# Designing an antibody against a BrnT family toxin

This site on a BrnT family toxin from Actinomycetes poses a problem of mixed chemistry. Its strands display hydrophobic side chains among charged ones, beside a glycine loop that offers only backbone. An antibody Fv must cover the greasy surface without leaving buried polar groups unpaired.

Target sequence: MDETYRFDDESYRHLGAAGVGWQSALDVLHARPRLRQHLGGVLRVAAADRDGRWLTVALVEEGDDGYLVVSARDLSDAERATVRRLIGEGGSA

Starting design: VH: QVQLVQSGAEVKKPGASVKVSCKASGYTFTNYYIHWVRQAPGQGLEWVGWINPKSGDTFYAQKFRGRVTMTRDTSISTAYMELSRLRSDDTAVYYCARLRKSGSSSTLYLDPWGRGTLVTVSS VL: QAVLTQPPSVSGAPGQRVTISCTGSSSDNSIYIGVHWYQQLPGTAPKLLIYENNKRPSGVPDRFSGSKSGTSASLAITGLQAEDEADYYCQSFEFSNDEWVFGGGTQLTVL

Computed backbone of the complex, before any changes:
């Protein structure tokens, strides 16, 4: 199951408005570990980029394996703590 | 044919709780999210939240967090919405609706809708 | 709360064309991924009219059409008929809070 990620002009505009580069968004999407949340037809992914910046990226499904990147933003301190706990807890038992 | 059949009208006093049901038929219940939307008399549509019947996961609009609970019983293809600590401004028709799935961004629309359940909160 | 803005009312005579606008706020990118329209006849539940900006479900006549440009979407009804008198709602998804958002609704009166 290979996911593909697409950016269009609006993707770059929304990312730019949030101060997030396309590479940081891709870092989050490729990160392991990462937190994935399905919101019906929206996928939200949270992780750190290569510089340690904790972000959440929103995507919409465009096909069986394709996703359009819609927006990104920094996690709040509370959100970051929650995500870090959840993705660290995924490897422990 | 795809149908969502809702429970009957309710009359409640302020401070009480109400639980509305939505029974699905004509499709695989666990494959589609169920959304709840309300409409006060003479007013517009207001989104309440969703439940994923497969997992039981929920997400509630900020306005209703702390007062709403959505559940389901997959053995009878039925979703439920419970609203607690009722106030007179909770008087509304409460609709359930199915989130459509597709291979496109269109998965964010609702079809079909139940006929609605009138909840009247009066002192 | 994010809002999709619709005119509160529109009117037209039978046979005419009317349009209903649906505009997102400048910070709202919800219409970017799709706008959907619902018709609510008096005393009934909403019913899907247009999905994915401009697609009609089976049974919806082609005199109903939708479009989107920038942060604004539009529903057009040509050949207006008395039975079109209803409330019309646009709907999308608000990414700032992950909520489904409806427009305030437009009451169409057929003169």
């Amino acid at each position: 199951m290979d996911e593909t990620y697409r950016f269009d002009d609006e993707s770059y505009r929304h990312l730019g408005a949030a101060g997030v580069g396309w590479q940081s968004a891709l870092d989050v999407l490729h990160a392991r570990p990462r937190l994935r949340q399905h919101l019906g037809g929206v996928l939200r992914v949270a992780a750190a980029d290569r510089d340690g910046r904790w972000l959440t990226v929103a995507l919409v499904e465009e096909g069986d394996d394709g996703y359009l990147v819609v927006s990104a933003r920094d996690l709040s301190d509370a959100e970051r703590a929650t995500v870090r706990r959840l993705i660290g807890e995924g490897g422990s038992a | 044919q795809v149908q969502l059949v809702q429970s009957g009208a309710e009359v409640k006093k302020p401070g009480a709780s109400v639980k509305v049901s939505c029974k699905a038929s004509g499709y695989t219940f666990t494959n589609y999210y169920i959304h709840w939307v309300r409409q006060a008399p003479g007013q517009g549509l207001e989104w309440v939240g969703w439940i994923n019947p497969k997992s039981g996961d929920t997400f509630y609009a900020q306005k209703f967090r702390g007062r709403v609970t959505m559940t389901r019983d997959t053995s009878i293809s039925t979703a439920y919405m419970e609203l607690s600590r009722l106030r007179s401004d909770d008087t509304a028709v409460y609709y359930c609706a199915r989130l459509r799935k597709s291979g496109s961004s269109s998965t964010l629309y609702l079809d079909p809708w139940g006929r609605g359940t009138l909840v009247t909160v009066s002192s | 709360q994010a809002v999709l803005t619709q005119p509160p009312s529109v009117s037209g005579a039978p046979g005419q064309r009317v349009t209903i606008s649906c505009t997102g706020s400048s910070s709202d990118n919800s219409i970017y991924i799709g706008v959907h329209w619902y018709q609510q006849l008096p005393g009934t539940a909403p019913k899907l009219l247009i999905y994915e900006n401009n697609k009609r479900p089976s049974g919806v006549p082609d005199r109903f059409s939708g479009s989107k440009s920038g942060t604004s979407a539009s529903l057009a009804i040509t050949g207006l008929q008395a039975e079109d008198e209803a409330d019309y709602y646009c709907q999308s998804f608000e990414f700032s809070n992950d909520e489904w958002v409806f427009g305030g609704g437009t009451q169409l009166t057929v003169l």

All structures and binding effects here are computed, not measured. Binder residues are marked VH (heavy chain) or VL (light chain) and numbered sequentially along each chain. Each variant is built from and compared with the working design, the best so far.

## VH Trp50Leu and VH Ser104Thr

VH Trp50 rests against target Leu39, while VH Ser104 grazes target Glu61, Glu62 and Gly63. Is this variant predicted to bind better than, worse than or the same as the working design?

Result: About the same, so neither edit is kept. VH Leu50 meets target Gly40 instead, and VH Thr104 makes no lasting contact. Gains elsewhere, including a hydrogen bond from VL Trp100 to the target Leu39 backbone, may offset lost packing.

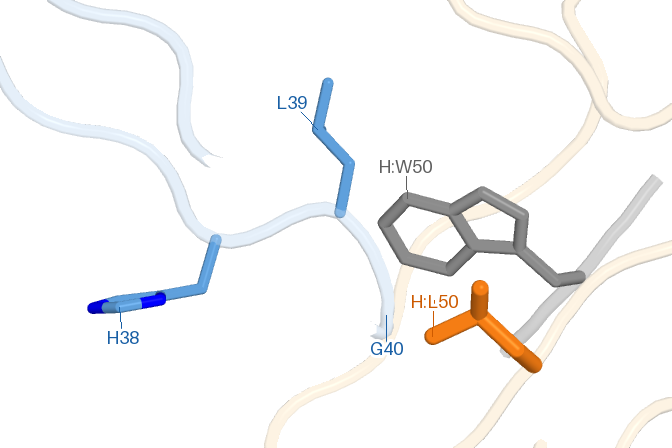
VH Trp50Leu beside target His38, Leu39 and Gly40, with the old side chain gray, the new one orange and the target blue. These views use one predicted model apiece and draw its polar contacts as dashes; some don't hold up in repeat predictions, and the text doesn't count them.

## VH Gly103Pro and VL Phe95Ile

VH Gly103 brushes target Gly63. VL Phe95 covers target Val42, Ala58 and Val70, and its backbone hydrogen-bonds to target Arg44. Would this variant be a stronger or weaker candidate for binding?

Result: Weaker, by prediction, and it is dropped. No reliable bound structure emerges. Proline may constrain its loop, or isoleucine may cover the hydrophobic patch less well.

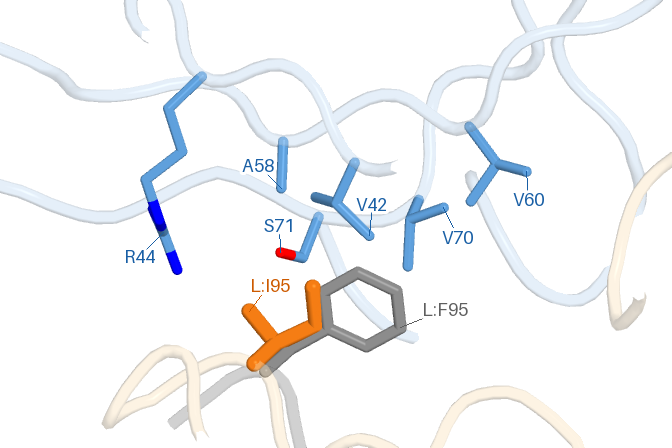
VL Phe95Ile among target Val42, Arg44, Ala58 and Val70.

## VH Lys101Pro and VH Leu108Thr

VH Lys101 has no stable partner on the target, whereas VH Leu108 lies against target Gly41 and Val42. Do these edits give better predicted affinity?

Result: No, poorer predicted affinity, so the working design stands. The variant's placement is uncertain. Proline could distort CDR-H3, and threonine offers less hydrophobic surface.

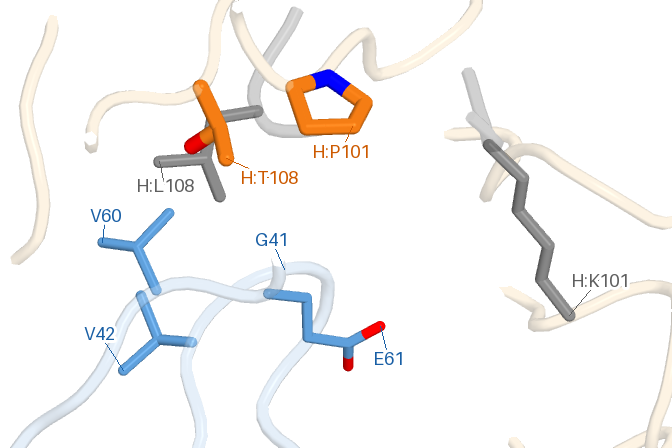
VH Leu108Thr and VH Lys101Pro with target Gly41, Val42, Val60 and Glu61.

## VH Ser104Ile and VH Leu108Ser

VH Ser104 skims target Glu61 to Gly63, and VH Leu108 contacts target Gly41 and Val42. Is modelled binding better, worse or the same?

Result: About the same, and the pair is not kept. Both new residues touch the target only lightly. The leucine seems dispensable in this setting, which casts suspicion on the previous variant's proline.

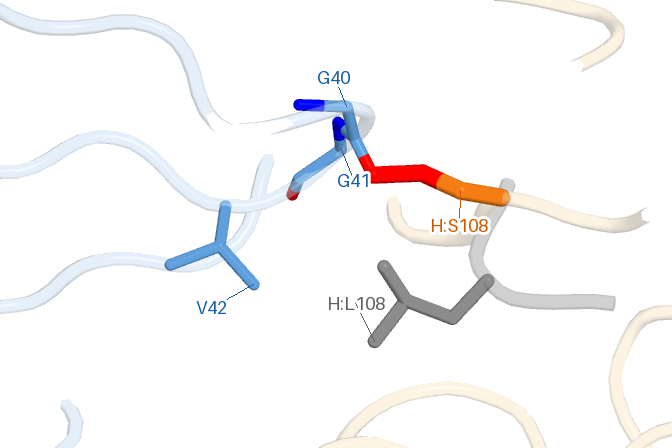
VH Leu108Ser beside target Gly40, Gly41 and Val42.

## VH Ser104Thr and VL Phe95Trp

VH Ser104 sits at the rim near target Glu61, while VL Phe95 spans target Val42, Ala58 and Val70. Would this be a stronger or weaker candidate?

Result: Weaker, the prediction suggests, and it is set aside. No dependable complex is modelled. Since VH Ser104Thr appeared in a neutral variant, the likelier cause is tryptophan fitting the patch poorly.

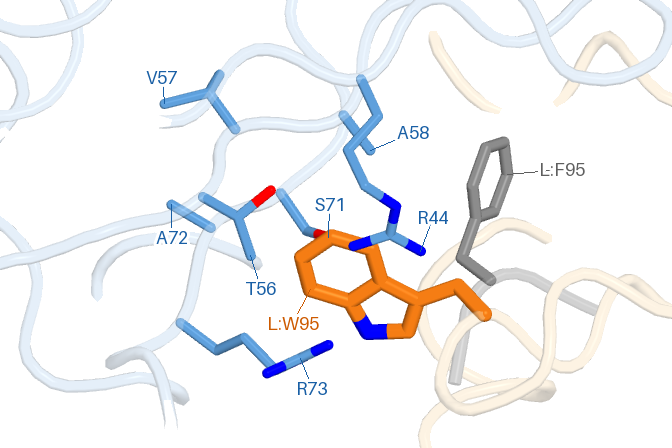
VL Phe95Trp with target Arg44, Thr56, Ala58 and Ser71.

## VH Gly103His and VL Phe93Val

VH Gly103 just reaches target Gly63, and VL Phe93 leans on target Val42. Do these edits improve the expected affinity?

Result: No, expected affinity is far poorer, and both are dropped. The binding geometry is unresolved. Valine may fall short of target Val42, or histidine may crowd CDR-H3.

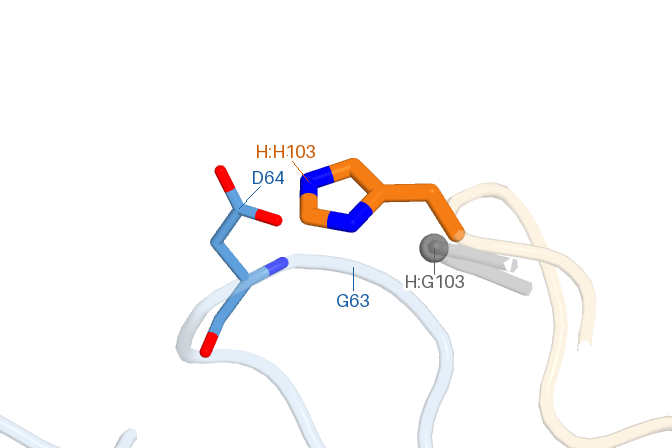
VH Gly103His, overlaid on the working design's pose, near target Gly63 and Asp64.

## VH Ser102Tyr and VL Tyr32Asn

VH Ser102 makes no regular contact. VL Tyr32 hydrogen-bonds to target Asp8 and Ser11 and touches target Glu10, His14, Leu68 and Val70. Is predicted binding better, worse or the same?

Result: About the same, so the working design stays. VL Asn32 engages only target His14, through packing and a backbone hydrogen bond, and VH Tyr102 finds no partner. The old tyrosine's broad contacts may contribute little, though new packing between VH Trp50 and target Gly40 could compensate.

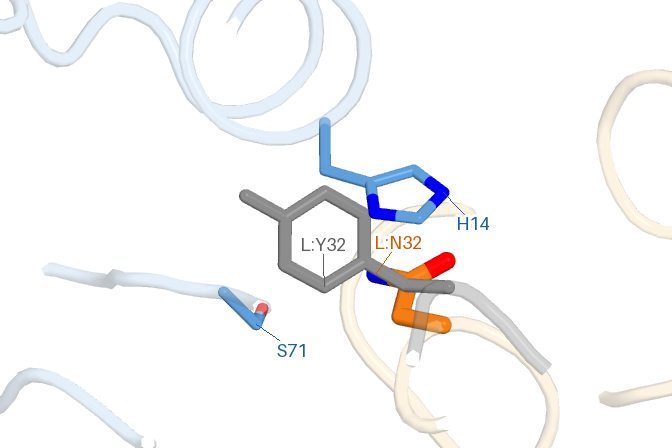
VL Tyr32Asn near target His14 and Ser71, with the old binder overlaid on the new pose.

## VH Tyr33His and VL Tyr32Lys

VH Tyr33 hydrogen-bonds to the target His38 backbone and rests on target Gly40. VL Tyr32 fills the site around target His14. Would this variant be a stronger or weaker candidate?

Result: Weaker, as computed, and it is discarded. It has no trustworthy bound position. Because asparagine was tolerated at VL 32, the added charge or the loss of VH Tyr33 seems the likelier cost.

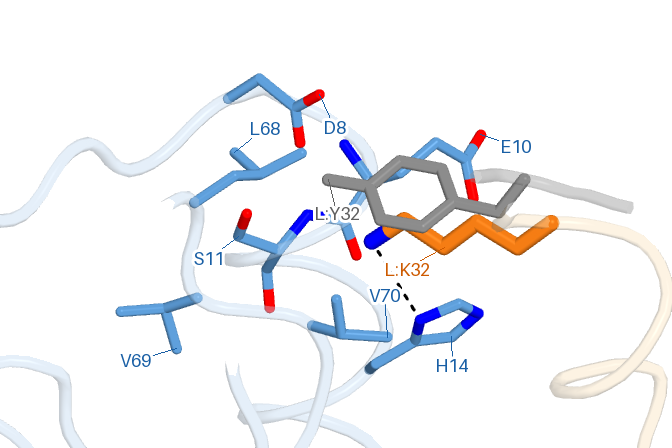
VL Tyr32Lys with target Asp8, Glu10, Ser11 and His14.

## VH Gly103Ser and VH Ser104Ile

Both original residues lightly touch the target's Glu61 to Gly63 stretch. Do these edits give better computed affinity?

Result: No, computed affinity is about equal, and neither is retained. Neither new residue holds a contact, suggesting that this part of the loop contributes little at this stage.

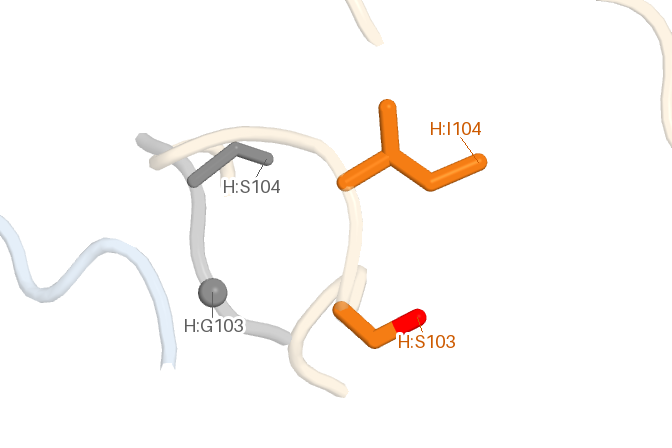
VH Ser104Ile and VH Gly103Ser, with the old binder overlaid on the new pose and no target residue close enough to draw.

## VH Leu99Gly and VH Arg100Lys

At the base of CDR-H3, VH Leu99 touches target Gly40, while VH Arg100 has no persistent contact. Is predicted binding better, worse or the same?

Result: Far better in the prediction, and this becomes the working design. VH Gly99 gives up its contact, but VH Lys100 settles against target Gly41 and VH Trp50 also reaches target Gly40. Removing bulk may let the binder fit more closely around the glycine loop, although neither edit is tested alone.

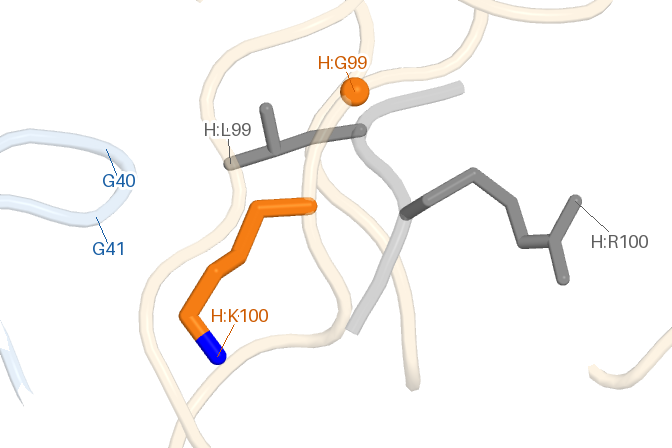
VH Arg100Lys and VH Leu99Gly beside target Gly40 and Gly41.

## VH Trp50Lys and VH Ser104Arg

VH Trp50 now covers target Leu39 and Gly40, and VH Ser104 grazes target Glu61. Would this be a stronger or weaker candidate?

Result: Far weaker, by prediction, so it is dropped. VH Lys50 hydrogen-bonds to the target Gly40 backbone, but VH Lys100 and VL Trp100 lose their contacts with the glycine loop. VH Arg104 only brushes target Glu61 and Glu62. Leucine was tolerated earlier at VH 50, so burying a charge there may be the problem.

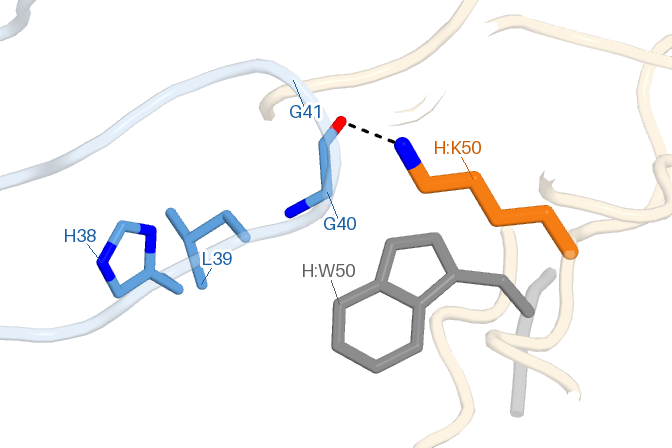
VH Trp50Lys with target His38, Leu39, Gly40 and Gly41.

## VH Ser106Leu and VL Trp100Tyr

VH Ser106 nestles against target Val60 and Glu61, and VL Trp100 lies over target Gly40. Do these edits improve modelled affinity?

Result: No, modelled affinity is far poorer, and neither is kept. With no credible complex to inspect, the cause is uncertain. Leucine may overfill a small space, or tyrosine may cover less target backbone.

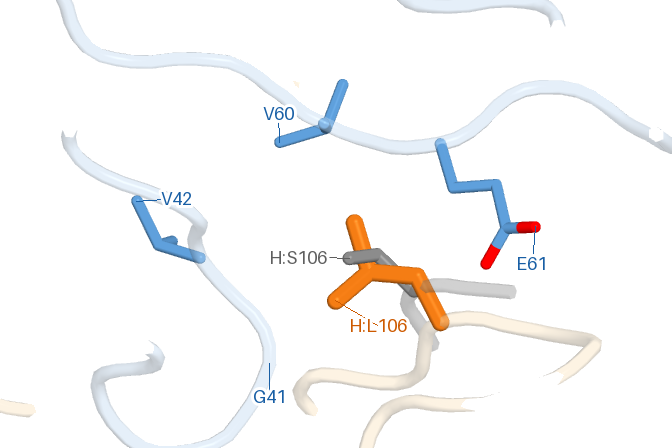
VH Ser106Leu among target Gly41, Val42, Val60 and Glu61.

## VH Ser104Asn and VL Asp98Ser

VH Ser104 skims target Glu61. VL Asp98 contacts target Leu39 and forms a salt bridge with target Arg44. Is expected binding better, worse or the same?

Result: Far worse, as predicted, and the working design stands. The variant cannot be placed with confidence. VH 104 has accepted other neutral residues, so losing the salt bridge is the more plausible cause.

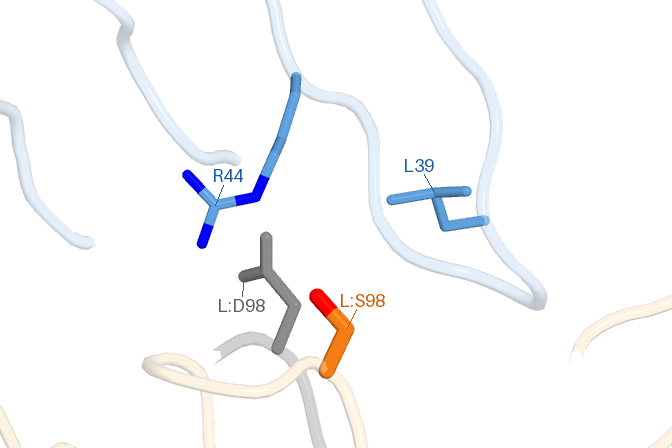
VL Asp98Ser beside target Leu39 and Arg44.

## VH Asn31Asp and VL Asp28Lys

Neither VH Asn31 in CDR-H1 nor VL Asp28 in CDR-L1 consistently touches the target. Would this variant be a stronger or weaker candidate?

Result: Stronger, the prediction suggests, and both edits join the working design. Neither new residue makes a steady contact. VL Ile31 replaces VL Tyr32 against target His14, and VL Ile33 leaves target Val70. These shifts do not clearly explain the gain.

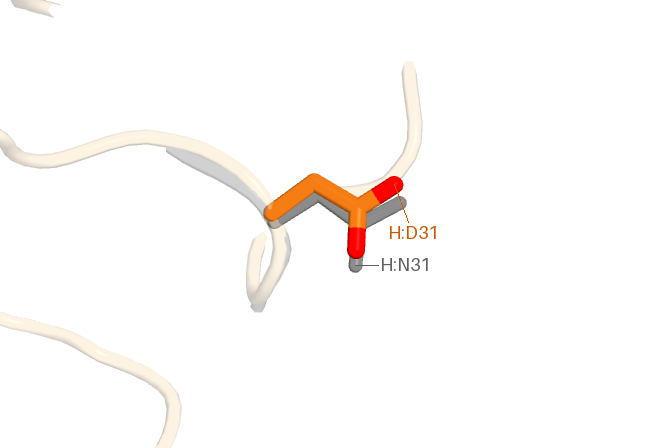
VH Asn31Asp, with the old binder overlaid on the new pose and no target residue within drawing range.

## VH Gly103Ser and VH Leu108Ser

The VH Gly103 backbone now hydrogen-bonds to target Glu61, and VH Leu108 rests on target Gly41. Do these edits give better predicted affinity?

Result: No, far poorer predicted affinity, and both are dropped. No reliable bound arrangement emerges. Each edit was tolerated in an earlier pairing, so either they are harmful together or the remodelled loop depends more on these residues.

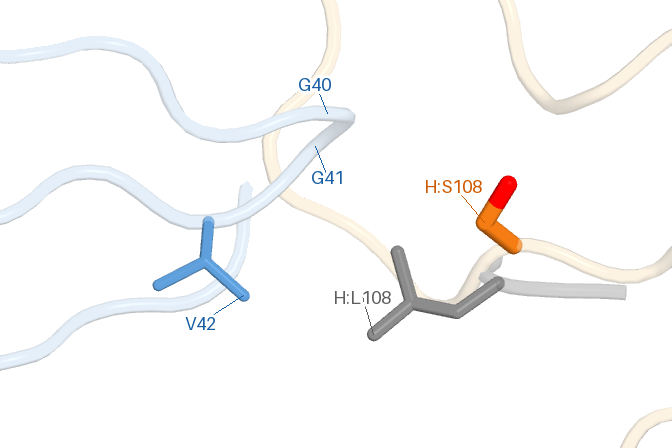
VH Leu108Ser, overlaid on the working design's pose, with target Gly40, Gly41 and Val42.

## What this target asks of a binder

The best design overall carries VH Asn31Asp, VH Leu99Gly, VH Arg100Lys and VL Asp28Lys. It is predicted to bind far better than the start, with a confidently modelled interface.

Final design: VH: QVQLVQSGAEVKKPGASVKVSCKASGYTFTDYYIHWVRQAPGQGLEWVGWINPKSGDTFYAQKFRGRVTMTRDTSISTAYMELSRLRSDDTAVYYCARGKKSGSSSTLYLDPWGRGTLVTVSS VL: QAVLTQPPSVSGAPGQRVTISCTGSSSKNSIYIGVHWYQQLPGTAPKLLIYENNKRPSGVPDRFSGSKSGTSASLAITGLQAEDEADYYCQSFEFSNDEWVFGGGTQLTVL

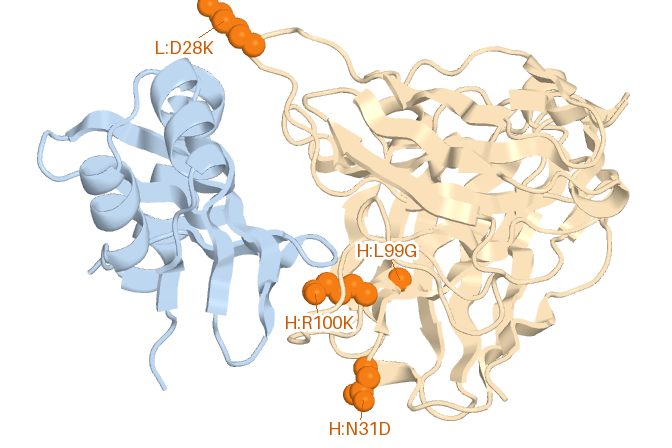
The final complex, with the target pale blue, the binder pale orange and side chains that differ from the start as orange spheres.

The predictions favor a close fit around target Leu39, Gly40 and Gly41. Aromatic side chains at VH 33, VH 50, VH 59 and VL 100 supply much of it, helped by VH Leu108 and the pairing of VH Gly99 with VH Lys100. On the strands, they favor phenylalanines at VL 93 and VL 95 over the patch around target Val42, and an acidic residue at VL 98 facing target Arg44. Small residues at VH 103 and VH 106 appear to suit the edge near target Glu61. VH Asp31 and VL Lys28 help as a pair, for unclear reasons.

The predictions argue against prolines at VH 101 or VH 103, lysine at VH 50, resizing the CDR-L3 aromatics and removing the salt bridge, though each warning is inferred from paired edits. They also suggest that an edit tolerated in one design needs checking again once its neighbours change.